# Design review: a minibinder for a Haliscomenobacter DUF302 protein

The target was a DUF302 domain-containing protein from Haliscomenobacter.

Target sequence: MLKLFMCLLSVVLLGNKSCNSGALGDFVNLLKTSDKVELFVVEAFPTAAQEQTLDATYVADYKVSEFIPTDPAEATALTFAAVDVKNFDLINVKNCPFMAKYALRFSKGKDRVTMVISPAACGKARMIFASGAKEKNLELTPENSLEAAIQKIVSKQAIVK

Starting binder sequence: SLASLSDAQEERLFDLVRAFFASMSLDEIADAMFEAADELNEIIRKYGEDDPQGQKALSILKRVNKIRQDVEDEKEAAAQ

All structures and binding outcomes described here were predicted by computation, not measured in a laboratory.

## The loop after helix 2 and the salt bridges

Round 1 made the substitution E49K, and this form of the binder was predicted to grip the target about as tightly as the starting design. Neither glutamate nor lysine at this loop position kept steady contact with the target, which probably explains why reversing the charge mattered so little. The starting design remained the incumbent.

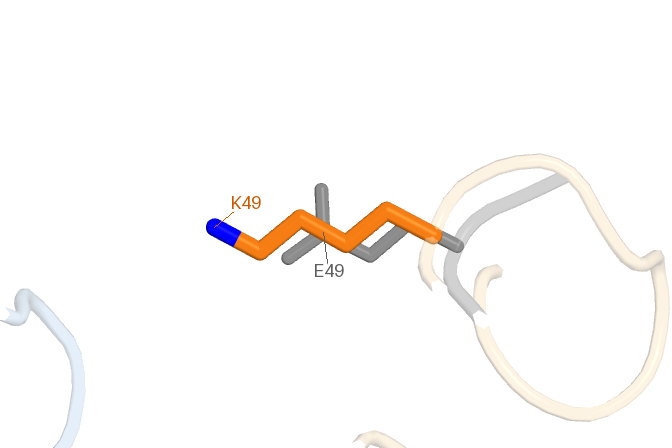
E49K, with no target residue near enough to draw; close-ups show the old side chain in gray, the new one in orange and target residues in blue. These views use one predicted model apiece and draw its polar contacts as dashes; the text goes by what most predictions agree on, which may be fewer bonds.

Round 2 combined D31E, L61F and E76D, which made the binder's predicted binding far worse. D31 on helix 2 had formed a salt bridge with target K32, while on helix 3, L61 had rested against target I91 and E76 had paired with target K86. The variant could not be placed reliably and was dropped. Both acids kept their charge, so altered reach or the bulkier ring may have been responsible.

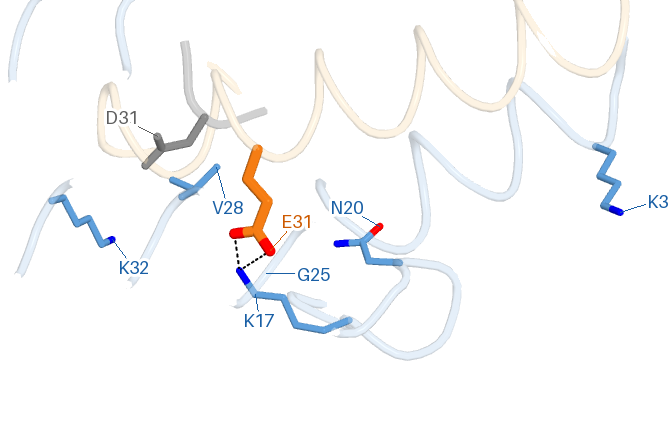
D31E, with target residues including G25, V28 and K32.

## The patch around target V85 and I91

In round 3, the A30G variant was predicted to perform better against the target than the incumbent. A30 on helix 2 had packed against target V85, which glycine only grazed. New contacts appeared elsewhere: binder F34 with target D84, binder E39 with target L14, and binder I60 with target L13. Removing the methyl group may have let the helices settle more closely against the target. A30G was carried forward.

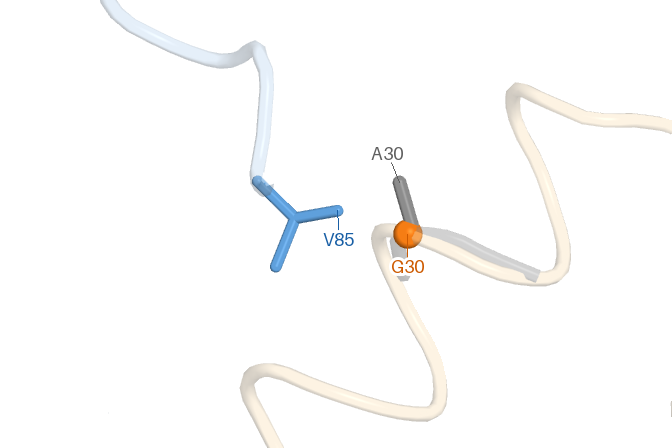
A30G beside target V85.

Round 4 introduced K62Y, and modelled recognition of the target was better. Both side chains at this helix 3 position lay against target I91, but an aromatic ring plausibly offered the isoleucine a broader surface. Binder E35 gained contact with target S21, as did binder A36 with target F5. Meanwhile, binder E39 lost a hydrogen bond to target S10, and binder I60 left target L13. This variant became the incumbent.

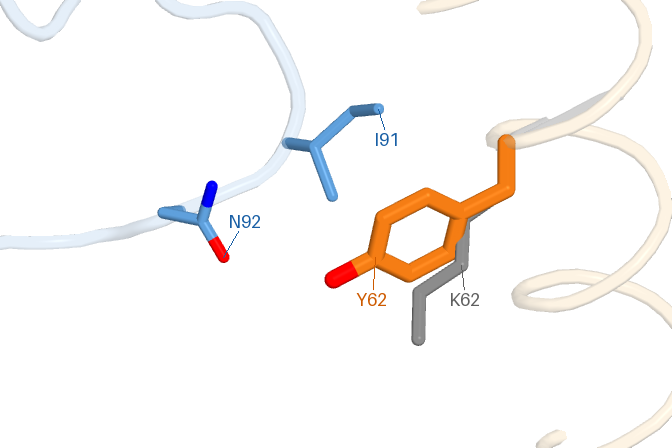
K62Y with target I91 and N92.

The R68I form of the binder, tested in round 5, was predicted to grip the target far less tightly. R68 on helix 3 had leaned on target V85, and with isoleucine no dependable bound arrangement emerged. Although isoleucine might seem a natural partner for valine, the site may need arginine's long reach or its charged tip. R68 was retained.

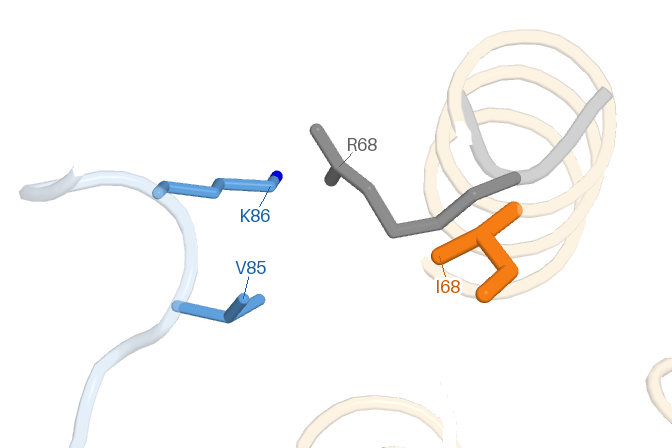
R68I with target V85 and K86.

## Helix 2 and its surroundings

Round 6 brought together D27E, D31E and A37F, all on helix 2, and they made computed binding far worse. Both lengthened acids kept their salt bridges to target K32. Where A37 had touched target L90, phenylalanine also reached target L24 and L138. However, binder F34 lost its packing against target L90, binder N41 lost its hydrogen bond to that residue's backbone, and binder N65 left target I91. The ring may have wedged this target loop away, although it was never tested alone. The incumbent stood.

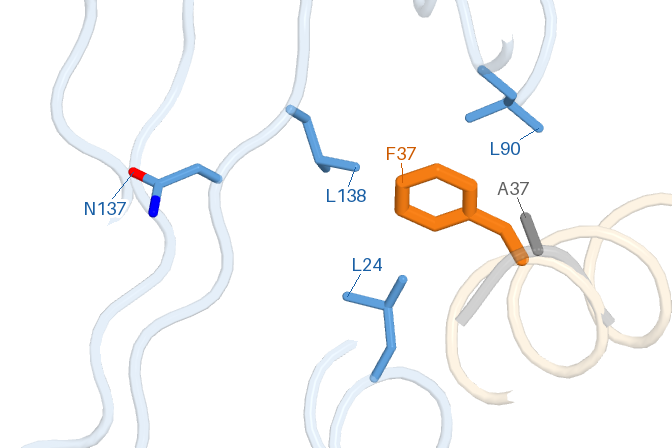
A37F among target L24, L90, N137 and L138.

In round 7, the variant carrying L13R, D31P and L40Y was predicted to perform far worse than the incumbent. Binder L13 on helix 1 had nestled against target L8 and V12. On helix 2, D31 had touched target L2 and paired with target K32, and L40 had met target L13. No trustworthy complex was obtained, and the variant was set aside. A charge in a nonpolar patch, a proline within a helix and a larger ring were all plausible causes.

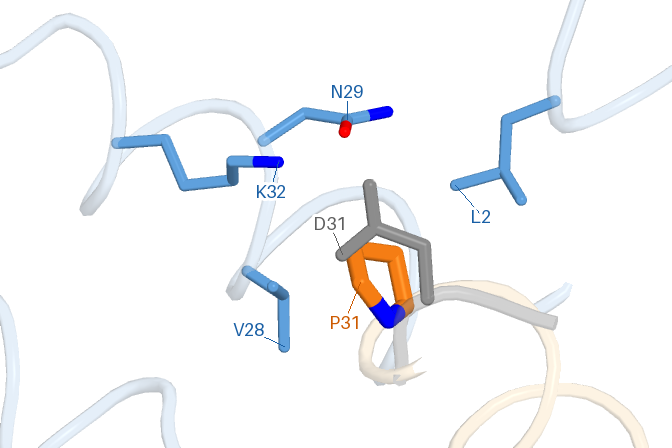
D31P with target L2, V28, N29 and K32.

Round 8 repeated E49K, now alongside the incumbent's A30G and K62Y, and predicted recognition of the target was essentially unchanged. As before, the loop residue found no lasting partner on the target with either charge. The substitution was not adopted.

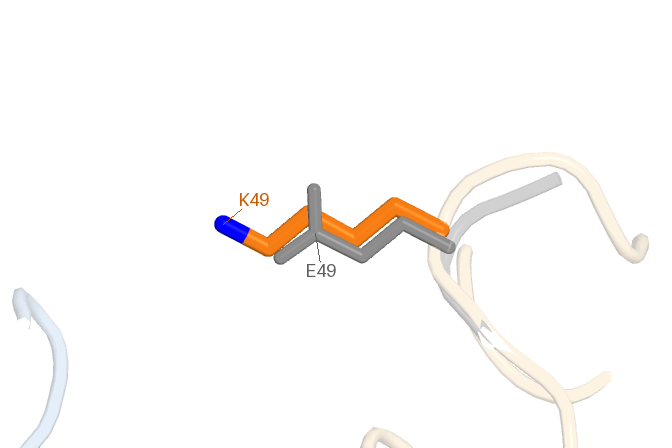
E49K, with no target residue close enough to be shown.

Round 9 produced the E35S, D38E and L61Y form, which was expected to grip the target far less tightly. On helix 2, E35 had touched target M6 and S21 and hydrogen-bonded to the backbone of target G22. Nearby D38 had bonded to the backbone of target A23 and L24 and formed a salt bridge with target K136, while L61 on helix 3 had contacted target I91. The variant's position on the target was uncertain. Backbone hydrogen bonds demand precise geometry, so changing side-chain lengths may have broken them, though the tyrosine could also have contributed. None of these substitutions was kept.

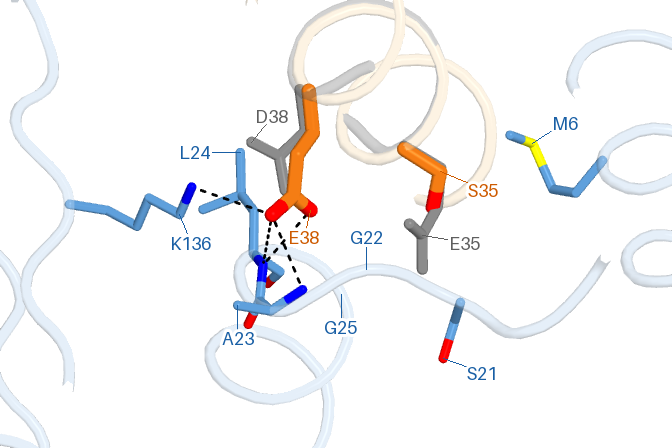
D38E and E35S, with target residues including S21, G22, A23, L24 and K136.

## The target's N-terminal helix and the interface edges

Round 10 tested M24N, which made the binder bind worse in the prediction. The methionine, in the loop between helices 1 and 2, had lain against target M1 and F5, whereas the shorter, polar asparagine held no stable contact. On helix 1, binder L13 lost target V12, binder L16 lost target L8, and binder F20 traded target L4 for target L2. Binder I60 regained target L13, apparently without making up for the lost nonpolar packing. M24 stayed.

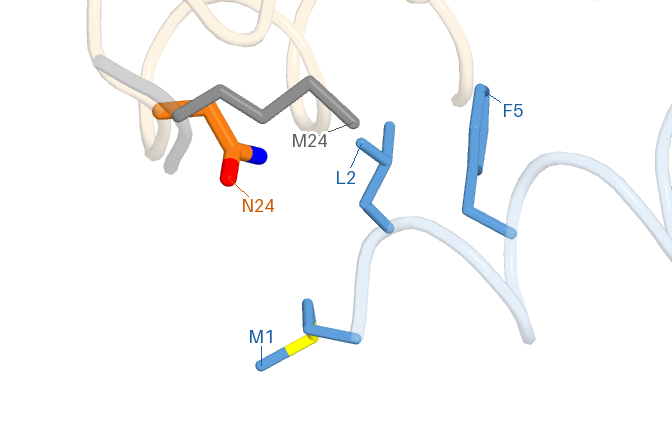
M24N with target M1, L2 and F5.

In round 11, the E28V, R45K and Y62K variant was predicted to perform better than the incumbent. On helix 2, position 28 only brushed target L2 before and after, and position 45 had no steady partner in either form. The restored K62 on helix 3 touched target I91, as the tyrosine had. These contacts did not explain the gain. Since tyrosine had been favored in round 4, the benefit may have come from the other substitutions or from the combination. All three were carried forward.

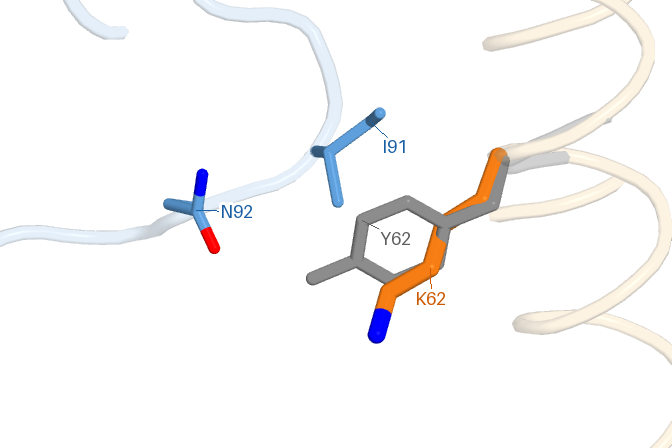
Y62K with target I91 and N92.

Round 12 combined V17F, N41Y and R68Y, one on each helix, and modelled recognition of the target was far poorer. F17 kept the valine's contact with target F5 and added target M6, Y41 still bonded to the backbone of target L90, and Y68 still met target V85. Yet the binder shifted as a whole. Binder L13 moved from target L8 and V12 to target L9, binder E10 replaced binder L2 against target L13, and binder F21 reached target L2. The added aromatic bulk may have forced a less favorable seating, and the incumbent was kept.

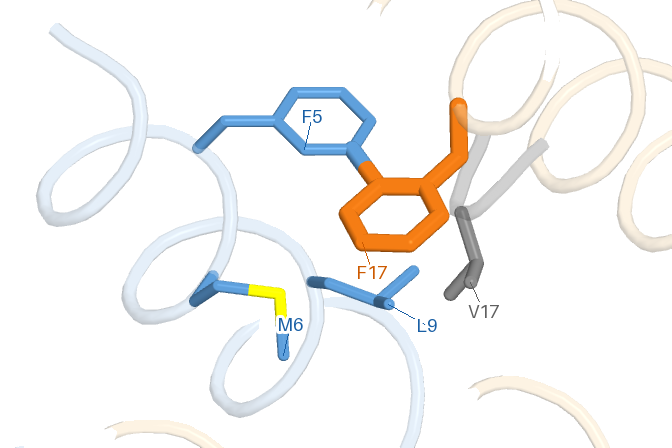
V17F with target F5, M6 and L9.

The E39D, I43V and R68K form in round 13 was predicted to grip the target far less tightly. On helix 2, E39 had lain along target L13 and L14, and I43 against target L14, while R68 on helix 3 had met target V85. No convincing binding mode was found, and the variant was discarded. Each substitution preserved chemical character but shortened the side chain, suggesting that reach mattered at one or more of these positions.

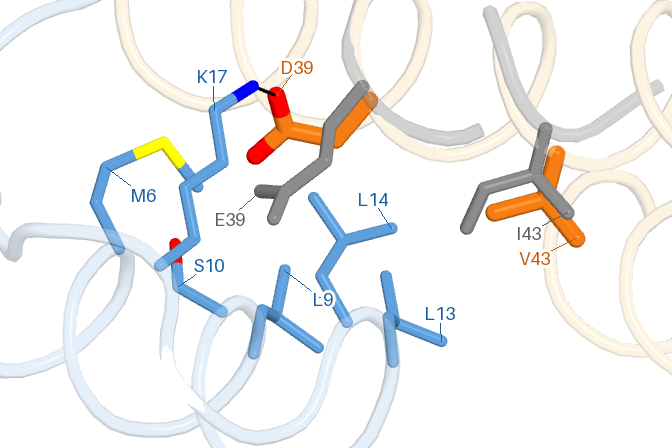
E39D and I43V, with target residues including S10, L13 and L14.

Round 14 applied S1D, L2F and E39I, which made computed binding worse. At the binder's N-terminus, position 1 remained without a steady contact, and F2 lost the leucine's hold on target L13. On helix 2, I39 gave up the glutamate's packing against target L13 and L14 and merely skimmed target K3, C7 and N20. The binder shifted, gaining contacts that included binder F20 and A32 with target L2, but binder L13 and L16 both left target L8. Extra hydrophobicity seemed a poor exchange for the original fit, and the incumbent stayed.

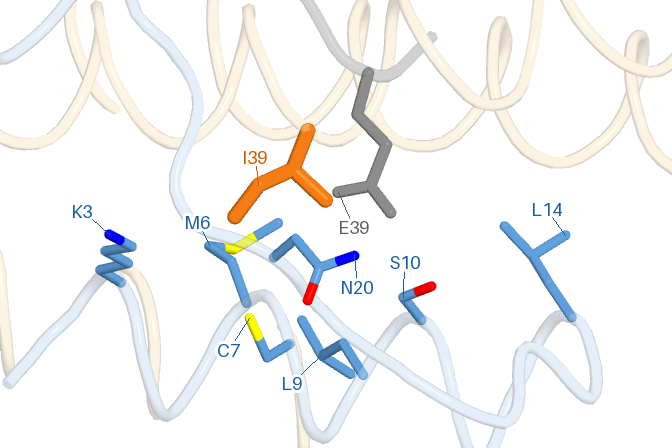
E39I, with target residues including K3, C7, L14 and N20.

In round 15, the F20M, E35Q and E39D variant was predicted to perform worse than the incumbent. F20 on helix 1 had spanned target M1, L4, F5 and L8, of which methionine retained only L8. On helix 2, Q35 still touched target S21 but lacked the glutamate's hydrogen bonds and its contact with target M6, and D39 no longer engaged target L13 or L14. Binder A36 also lost target F5. Any of these losses could have contributed, and the variant was not kept.

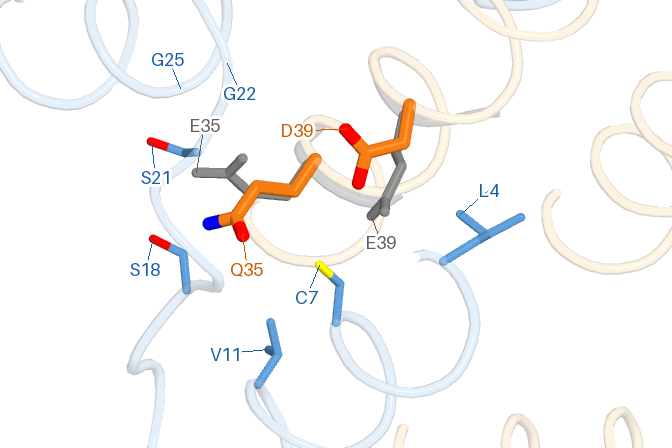
E35Q and E39D, with target residues including S18, S21, G22 and G25.

## The interface as a whole

The best design came from round 11 and was predicted to bind far better than the starting design. It carried E28V, A30G and R45K, with position 62 back at lysine.

Final binder sequence: SLASLSDAQEERLFDLVRAFFASMSLDVIGDAMFEAADELNEIIKKYGEDDPQGQKALSILKRVNKIRQDVEDEKEAAAQ

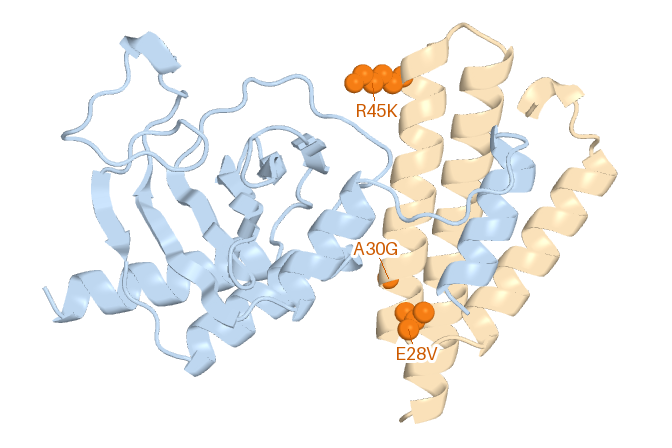
The final complex, with the target in pale blue, the binder in pale orange and side chains that differ from the start as orange spheres.

The predictions favored a binder that covered two nonpolar surfaces. Against the target's N-terminal helix, they favored hydrophobic side chains at binder L13, L16, V17, F20, M24, L40 and I43, together with the long side chain of E39. Of these, only M24 was tested alone. Against the patch around target V85, L90 and I91, the best design placed binder M33, the aromatic F34, the small A37 and L61. Single substitutions there favored glycine over alanine at binder position 30, arginine over isoleucine at 68, and tyrosine over lysine at 62, although the best design lacked that tyrosine.

The favored polar arrangement used binder E35, D38 and N41 to hydrogen-bond to the target backbone. Acids faced the target's lysines: binder D27 and D31 at target K32, binder D38 and E42 at target K136, and binder E76 at target K86.

The predictions argued against polar replacements in the hydrophobic face, proline within helix 2, new aromatic bulk at binder positions 17, 37, 40, 41, 61 and 68, and changes in the length of contacting acids. Most of those cautions came from combined substitutions, so they apply more firmly to the combinations than to any single residue.